# Side-chain replacements in a minibinder against a thioredoxin domain

A tryptophan stood out in the binding site, immediately ahead of the Cys-Gly-Pro-Cys motif typical of thioredoxins. It belonged to the target, a thioredoxin domain-containing protein from Xanthomonadaceae, which was paired here with a 92-residue minibinder. All structures and all effects on binding came from computational prediction, and none was measured.

Target sequence: MKRDAILTWGAIVVLGGLSAWLGWWLGQRALMPDEKPAPPGMVITEIGQPVPELVLPDLRSGEPVTVSGPGRTRLVNYWASWCGPCRKEMPVLDAYARQQGGNGVKVVGIALESPDEALAFLREVPVDFTLLVENPGPGDSSVQLGNRRGILPYTVLVDASGTLLATHYGAFPDPESVQAWVNSNAR

Starting binder sequence: DSFLRLLRRNIPQAIEFLDRKFERDARENEELDENGTSSMSVQAGGKYLDRLKDPNISEAEKDEALEWLKYYGFNEDEAREFLEEYGLSEDQ

This is the structural model for those sequences.
């Protein structure tokens, strides 16, 4: 009788745990937006391909900045002021950027909104890494670099030759997770 | 694009349909936010939908808004639902 009760309760706990895990897992998979087809006439850059020509205005100065082509290895982060997880991630990226020094990975943030919206946000959440701005749309550079789910934050890694090495959806929780992601995808 | 032209001819219906869709999607986006992401279609779609409701919108702004709303507001199933709900056809 005691042994049957233990086996019965053990089965209940296991089945209850499996059901809860399955419900949580199915819910997480259902939350990700589906990838949209490429806009007509657009070629989506694949990992291992060169980033197409990409020159964007510096958020503060308006001077053109080249993101594509040869240079330092770049971590390019797409964000917007309305994006709650982006807001939480900005200090994480700033800390990561400070750790890199002049020979490390260059952090480049691209705001997908008007300059005025981005600047208003940055008064509350100041960061020191390079900040650029781009009008969002079906043909924006985040989509060209694989953001077909249309979610932010979206991060890509570009090597010194200008080749797309990796893409990442979602906020990094700390600078160590950024470094781990870079290390696992760097050549 | 025939669907884009259909949307342009049926703006009140498109607004009504997309209001309901983006309201549903906003509830889903709250969970994405808690899990470290935010949907561009919900936030950007809402902005362009609000622009489309402005009676003083320029034709260039209207064209931009409709192109965005087509891209972010309709997959193949949603486009079919829209046509069926309002008795519309791309051939008209």
């Amino acid at each position: 009788m005691k042994r049957d009760a233990i086996l019965t309760w053990g089965a209940i706990v296991v089945l209850g745990g499996l059901s809860a895990w399955l419900g949580w897992w199915l819910g997480q998979r259902a939350l990700m937006p589906d990838e949209k087809p490429a806009p007509p006439g657009m070629v989506i850059t694949e990992i291992g391909q060169p980033v197409p020509e990409l020159v964007l205005p510096d958020l503060r100065s308006g001077e053109p900045v080249t993101v594509s082509g040869p240079g330092r290895t770049r971590l390019v982060n797409y964000w917007a002021s309305w994006c709650g997880p982006c807001r939480k991630e900005m200090p994480v990226l700033d800390a990561y950027a400070r750790q890199q020094g002049g020979n490390g990975v260059k952090v480049v943030g691209i705001a997908l909104e008007s300059p005025d919206e981005a600047l208003a946000f940055l008064r509350e959440v100041p960061v020191d890494f390079t900040l650029l701005v781009e009008n969002p749309g079906p043909g924006d550079s985040s989509v060209q670099l694989g953001n077909r789910r249309g979610i932010l934050p979206y991060t890509v890694l570009v090597d010194a030759s200008g080749t797309l090495l990796a893409t990442h959806y979602g906020a990094f929780p700390d600078p160590e997770s950024v470094q781990a992601w870079v290390n696992s995808n760097a050549r | 694009d025939s669907f884009l032209r259909l949307l342009r001819r049926n703006i009140p219906q498109a607004i009504e349909f997309l209001d309901r869709k983006f309201e549903r999607d906003a509830r889903e986006n709250e969970e994405l936010d808690e899990n470290g992401t935010s949907s561009m279609s919900v936030q950007a779609g809402g902005k362009y939908l609000d622009r489309l409701k402005d009676p003083n919108i320029s034709e260039a702004e209207k064209d931009e808004a409709l192109e965005w709303l087509k891209y972010y507001g309709f997959n193949e199933d949603e486009a079919r639902e829209f046509l069926e709900e309002y008795g519309l056809s791309e051939d008209q």

Each variant was built on the best design so far, called the working design, and compared with it.

## Helix contacts with the target's prolines and tryptophan

D33E lengthened an acidic side chain in binder helix 2, where Asp33 had rested against target Pro85. The predicted affinity of the D33E variant, set against the starting design, came out far ahead. Glu33 still lay on Pro85, so the contacts did not explain the size of the gain, although the extra methylene may have placed the carboxylate better. This variant became the working design.

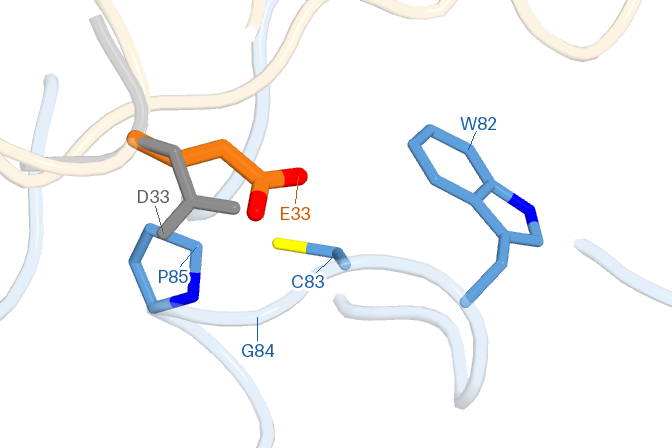
D33E beside target Trp82, Cys83, Gly84 and Pro85, with the old side chain in gray, the new one in orange and target residues in blue. Here and below, any dashes link polar atoms that lie close in one sampled model; the description keeps to bonds found in a majority of the models.

W68Q replaced a helix 4 tryptophan that had covered target Pro136, Gly137 and Pro138. The variant was predicted to be about as good a binder as the working design. Gln68 retained only Pro138, while binder Tyr72 gained a hydrogen bond to the backbone of target Gly137, which may have offset the lost packing. Trp68 stayed.

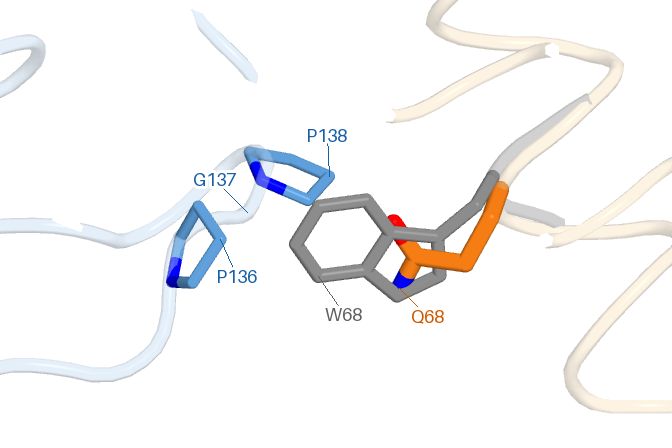
W68Q with target Pro136, Gly137 and Pro138.

Q43Y put an aromatic ring in helix 3, where Gln43 had touched target Trp82. In the modelled complex, the variant bound more favorably than the working design. Tyr43 kept the Trp82 contact and also reached target Pro136. Aromatic rings pack well against proline, and this added surface was a plausible source of the gain. Q43Y was carried forward.

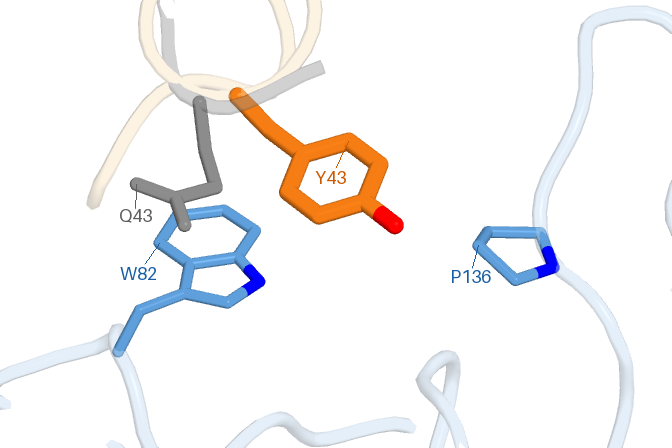
Q43Y with target Trp82 and Pro136.

## The binder loop and its surrounding helices

S38I altered the loop between helices 2 and 3. Ser38 had sat against target Cys83 and shared a main-chain hydrogen bond with target Leu152. By prediction, S38I impaired binding. Ile38 preserved both interactions and added packing with target Trp82, Pro85 and Leu152. A branched side chain may have crowded this spot despite touching more of it, and the serine was retained.

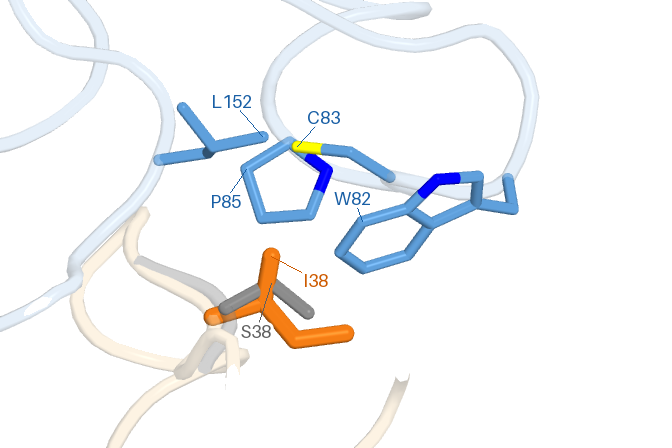
S38I among target Trp82, Cys83, Pro85 and Leu152.

W68N put a short amide in place of the indole that lay along target Pro136 to Pro138. Computed affinity after W68N was essentially unchanged. Asn68 only grazed that stretch, but binder Tyr72 settled against target Gly137 and hydrogen-bonded to its backbone, and binder Lys47 formed a salt bridge with target Glu117. Other residues again seemed to compensate for the missing ring. The working design stayed as it was.

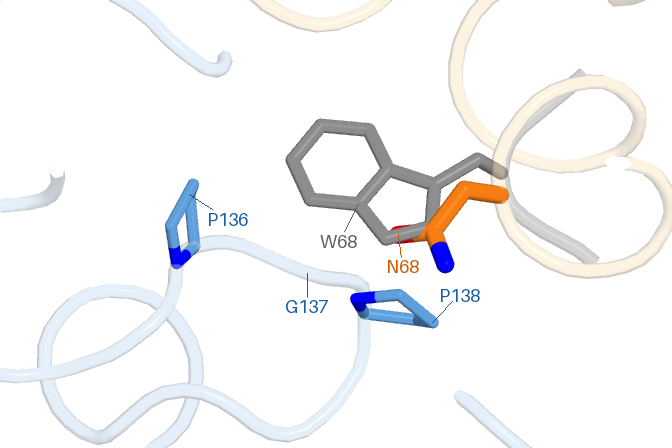
W68N with target Pro136, Gly137 and Pro138.

L32T shortened a helix 2 leucine that had nestled against target Leu31 and Pro33. Set against the working design, the variant's predicted affinity came out far behind. Thr32 reached only Leu31, and the neighboring binder Glu31 lost its own contact with that target leucine. The smaller, more polar threonine probably covered this hydrophobic patch poorly, and Leu32 was kept.

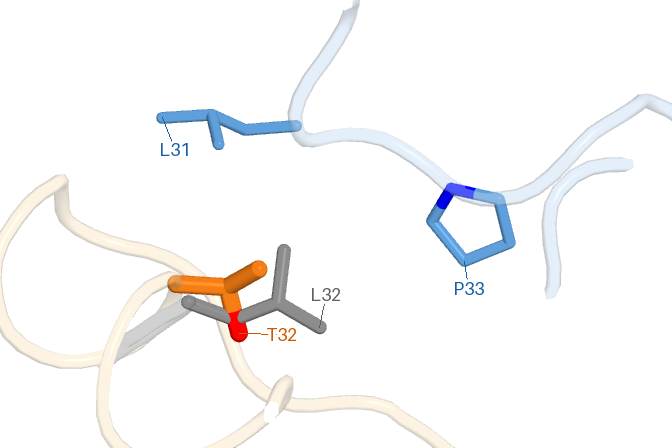
L32T with target Leu31 and Pro33.

T37I+S38Q+Y43H changed the loop and helix 3 together. Binder Thr37 had touched target Ile151, Ser38 had engaged target Cys83 and Leu152, and Tyr43 had spanned target Trp82 and Pro136. The variant was predicted to be a far worse binder than the working design. Ile37 stayed on Ile151, Gln38 kept the serine's interactions while spreading onto target Trp82 and Pro85, and His43 held Trp82 but lost Pro136. Crowding at position 38 or reduced packing at 43 could have contributed, but this variant could not separate them. The combination was dropped.

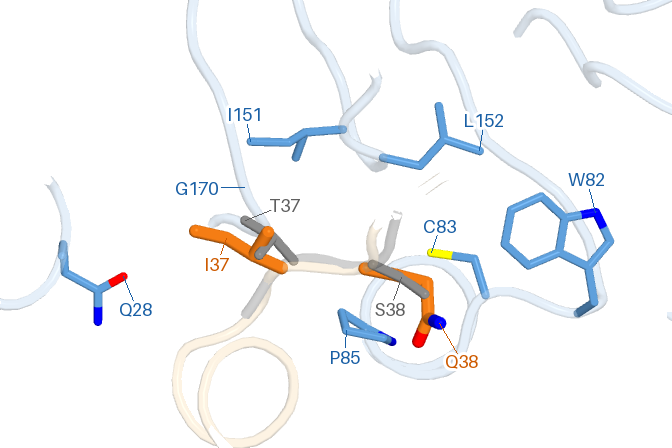
The S38Q and T37I replacements, with target residues including Trp82, Cys83, Pro85, Ile151 and Leu152.

T37I+Y43N+A44V again replaced binder Thr37, on target Ile151, and Tyr43, on target Trp82 and Pro136, this time along with Ala44, which had made no consistent contact. In the computed complex, the variant bound more favorably than the working design. Ile37 lay against Ile151, Asn43 touched Trp82 alone, and Val44 met both Trp82 and Pro136. Binder Lys47 also gained its salt bridge to target Glu117. Valine may have taken over the tyrosine's bridging role while isoleucine gave Ile151 a more hydrophobic partner, but no single replacement could be credited. All three were carried forward.

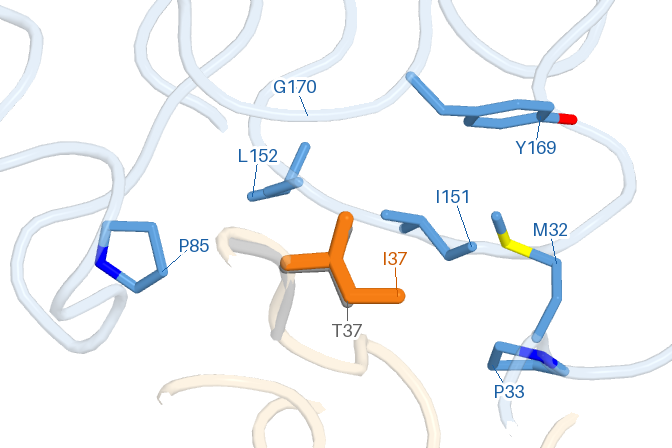
The T37I replacement, with target residues including Met32, Pro33, Ile151 and Tyr169.

Y48N removed a helix 3 ring that had only brushed target Pro136. By prediction, it made little or no difference to binding. Asn48 had no lasting contact with the target, binder Val44 lost Pro136, and binder Tyr71 picked up target Pro39. The result was consistent with a position at the rim of the interface, and Tyr48 remained.

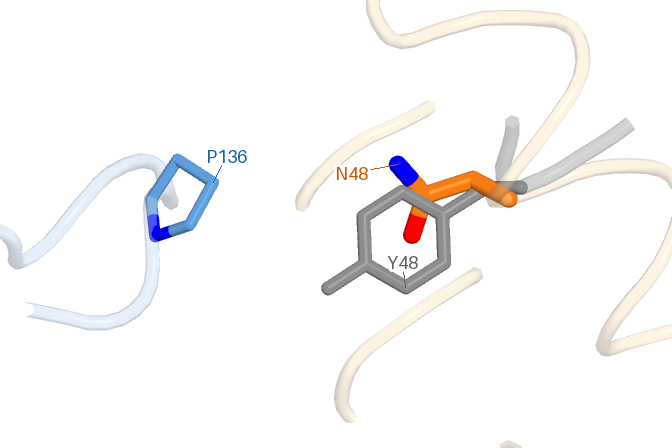
Y48N with target Pro136.

## Backbone pairing along the loop

S38Q, now on its own, replaced the serine that touched target Cys83 and paired with the backbone of target Leu152. Predicted affinity after S38Q was sharply reduced. Gln38 kept both interactions and extended to target Pro85. As with isoleucine, a larger side chain seemed to fit badly here, which also made S38Q a likely contributor to the loss in T37I+S38Q+Y43H. It was not adopted.

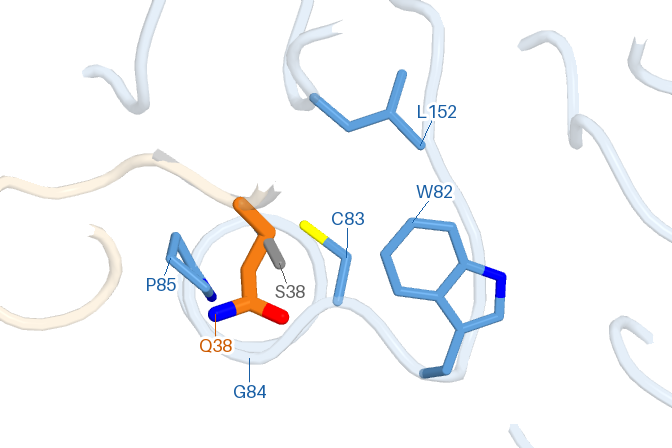
S38Q among target Trp82, Cys83, Gly84, Pro85 and Leu152.

G36M added a long side chain to a loop glycine whose backbone had hydrogen-bonded to that of target Ala171. The variant's computed affinity came out far behind that of the working design. The hydrogen bond disappeared, Met36 made only glancing contact with target Pro85, Pro153 and Gly170, and the binder shifted on the target. Glycine probably allowed a close approach or a backbone conformation that methionine could not, and it was retained.

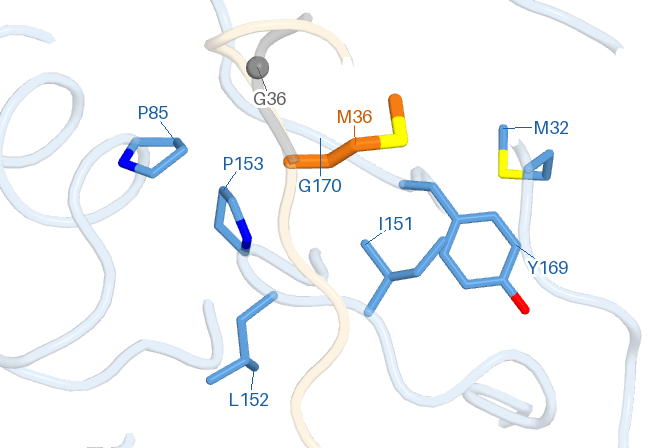
G36M with target residues including Pro85, Pro153 and Gly170.

S38G removed the serine side chain that had leaned on target Cys83. The variant was expected to be a far worse binder than the working design. Gly38 still paired with the backbone of target Leu152, but the Cys83 contact was gone. A new hydrogen bond from binder Tyr48 to the backbone of target Pro136, and packing of binder Tyr71 against target Pro39, did not compensate. Glycine may have left a gap and loosened the loop. Together with the larger residues tried, this suggested a narrow size preference at position 38, where serine stayed.

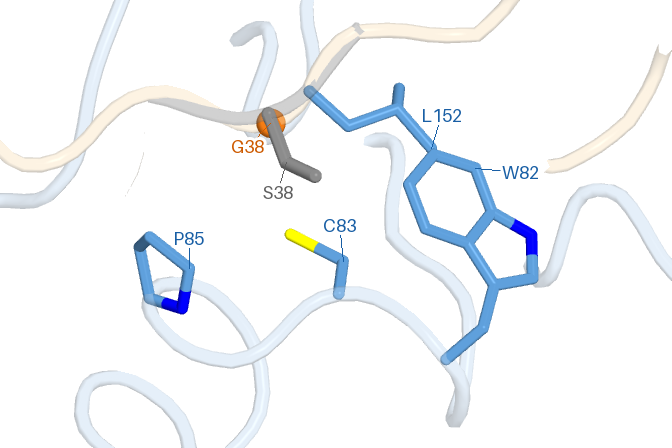
S38G among target Trp82, Cys83, Pro85 and Leu152.

## Helices 3 and 4 over target Trp82 and the Pro136 loop

N43V exchanged the binder asparagine lying against target Trp82 for a branched hydrophobic residue. In the modelled complex, the variant bound less favorably than the working design. Val43 still touched Trp82, so the contacts offered no explanation. Asn43 was kept.

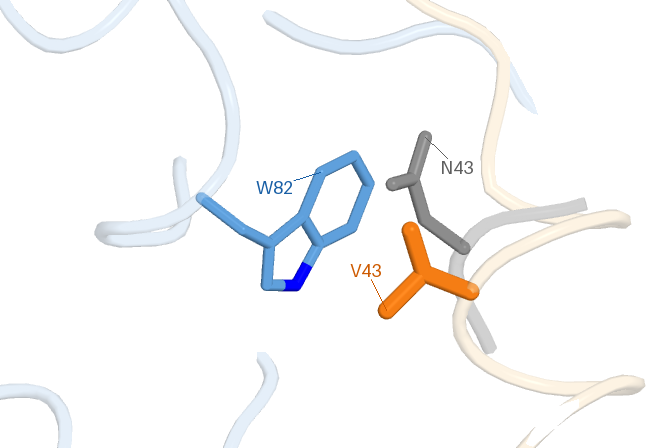
N43V with target Trp82.

N43M placed a longer, flexible side chain at the same contact with target Trp82. This replacement was also predicted to impair binding, and it was set aside. Met43 met Trp82 without finding another partner. Hydrophobicity alone apparently did not help at position 43, and tyrosine's earlier advantage over glutamine may have depended on reaching target Pro136.

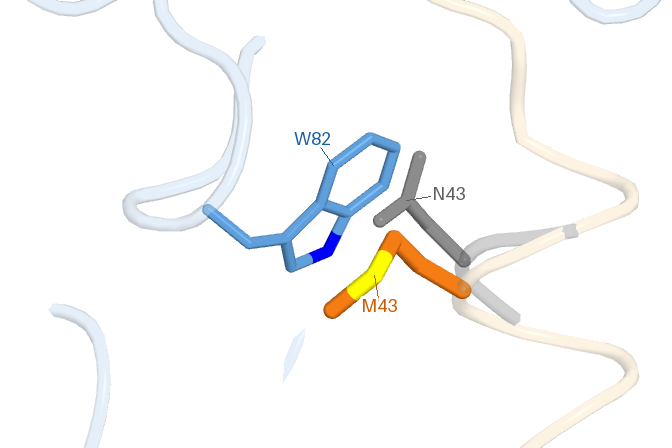
N43M with target Trp82.

Y72S removed a helix 4 ring that had rested on target Gly137. Computed affinity after Y72S was about the same. Ser72 lost that contact and only skimmed target Lys36, suggesting that the ring contributed little, at least while binder Trp68 covered the same loop. Tyr72 stayed in the working design.

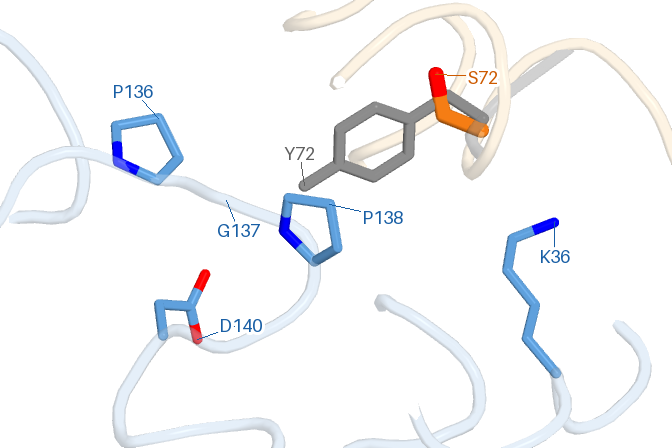
Y72S with target Lys36, Pro136, Gly137, Pro138 and Asp140.

W68N was made again in the current working design, where Trp68 lay against target Gly137 and Pro138. The variant's predicted affinity came out ahead. Asn68 scarcely reached target Pro136 to Pro138, and binder Glu31 lost its contact with target Leu31, so the contacts did not account for the gain. The same replacement had been neutral before T37I+Y43N+A44V, which suggested that its effect depended on the rest of the binder. W68N was carried forward.

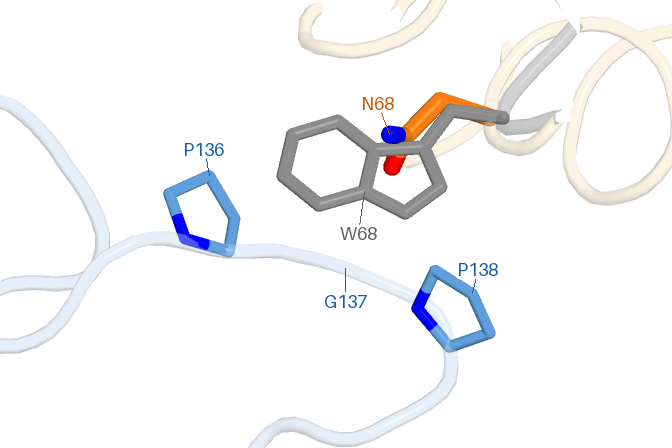
W68N alongside target Pro136, Gly137 and Pro138.

M40N replaced a helix 3 methionine that had fitted among target Trp82, Leu112, Gly150 and Leu152, with a main-chain hydrogen bond to Gly150. The variant was predicted to be a worse binder than the working design. Asn40 kept Trp82, Gly150 and the hydrogen bond but lost both leucines. Binder Val44 also came away from Trp82, and binder Tyr71 lost its backbone hydrogen bond to target Lys36. A short polar amide probably could not fill this hydrophobic pocket, and Met40 was retained.

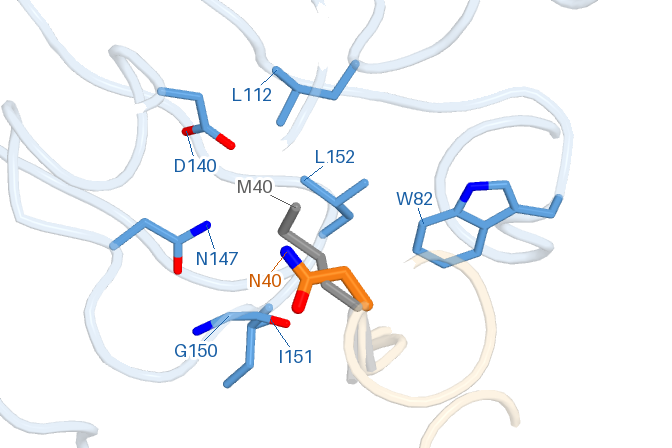
M40N with target residues including Trp82, Leu112, Gly150 and Leu152.

V44A restored alanine where the binder's valine had bridged target Trp82 and Pro136. In the computed complex, the variant bound about as favorably as the working design. Ala44 kept only Pro136. Elsewhere, binder Lys47 gained a salt bridge with target Glu113, binder Tyr48 hydrogen-bonded to the Pro136 backbone, and binder Tyr71 met target Gly137. These contacts may have balanced the loss, and valine appeared dispensable in this setting. The working design kept Val44.

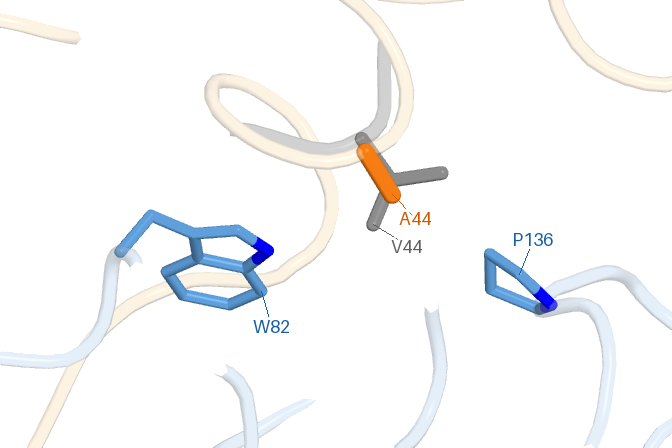
V44A with target Trp82 and Pro136.

## The interface as a whole

The best design overall carried D33E+T37I+Q43N+A44V+W68N relative to the start. It was predicted to bind far better than the starting design, and its interface was modelled with confidence.

Final binder sequence: DSFLRLLRRNIPQAIEFLDRKFERDARENEELEENGISSMSVNVGGKYLDRLKDPNISEAEKDEALENLKYYGFNEDEAREFLEEYGLSEDQ

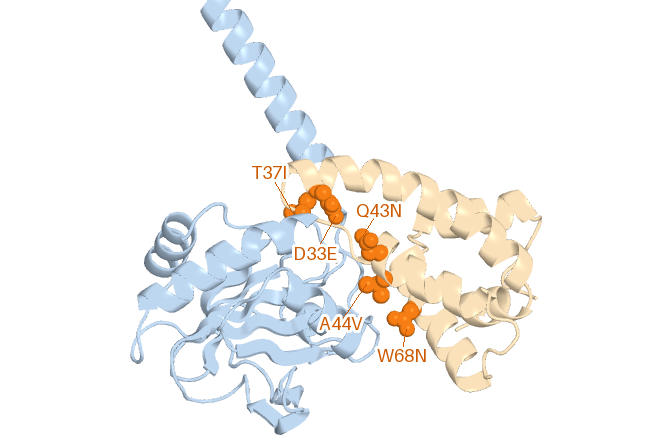
The final complex, with the target in pale blue, the binder in pale orange and the side chains that differ from the start as orange spheres.

The predictions favored a binder whose backbone paired with the target's, through Gly36 to target Ala171, Ser38 to target Leu152 and Met40 to target Gly150. Along this stretch they preferred glycine at 36, a small serine at 38 against target Cys83, and a long hydrophobic side chain at 40 that reached target Leu112 and Leu152. Binder Ile37 lay against target Met32 and Ile151, although its effect was never isolated.

In helix 2, they favored leucine at 32 over target Leu31 and Pro33, and glutamate rather than aspartate at 33. In the final model, Glu33 touched target Pro85 and hydrogen-bonded to the backbone of target Gly84. Beside target Trp82, asparagine at binder position 43 fared better than valine or methionine. Positions 44, 48 and 72 tolerated the smaller residues tried, and a smaller amide at 68 matched or bettered tryptophan.

The changes to avoid, by these predictions, were bulk at position 36, either a larger side chain or none at 38, and short polar residues in place of the binder's Leu32 or Met40.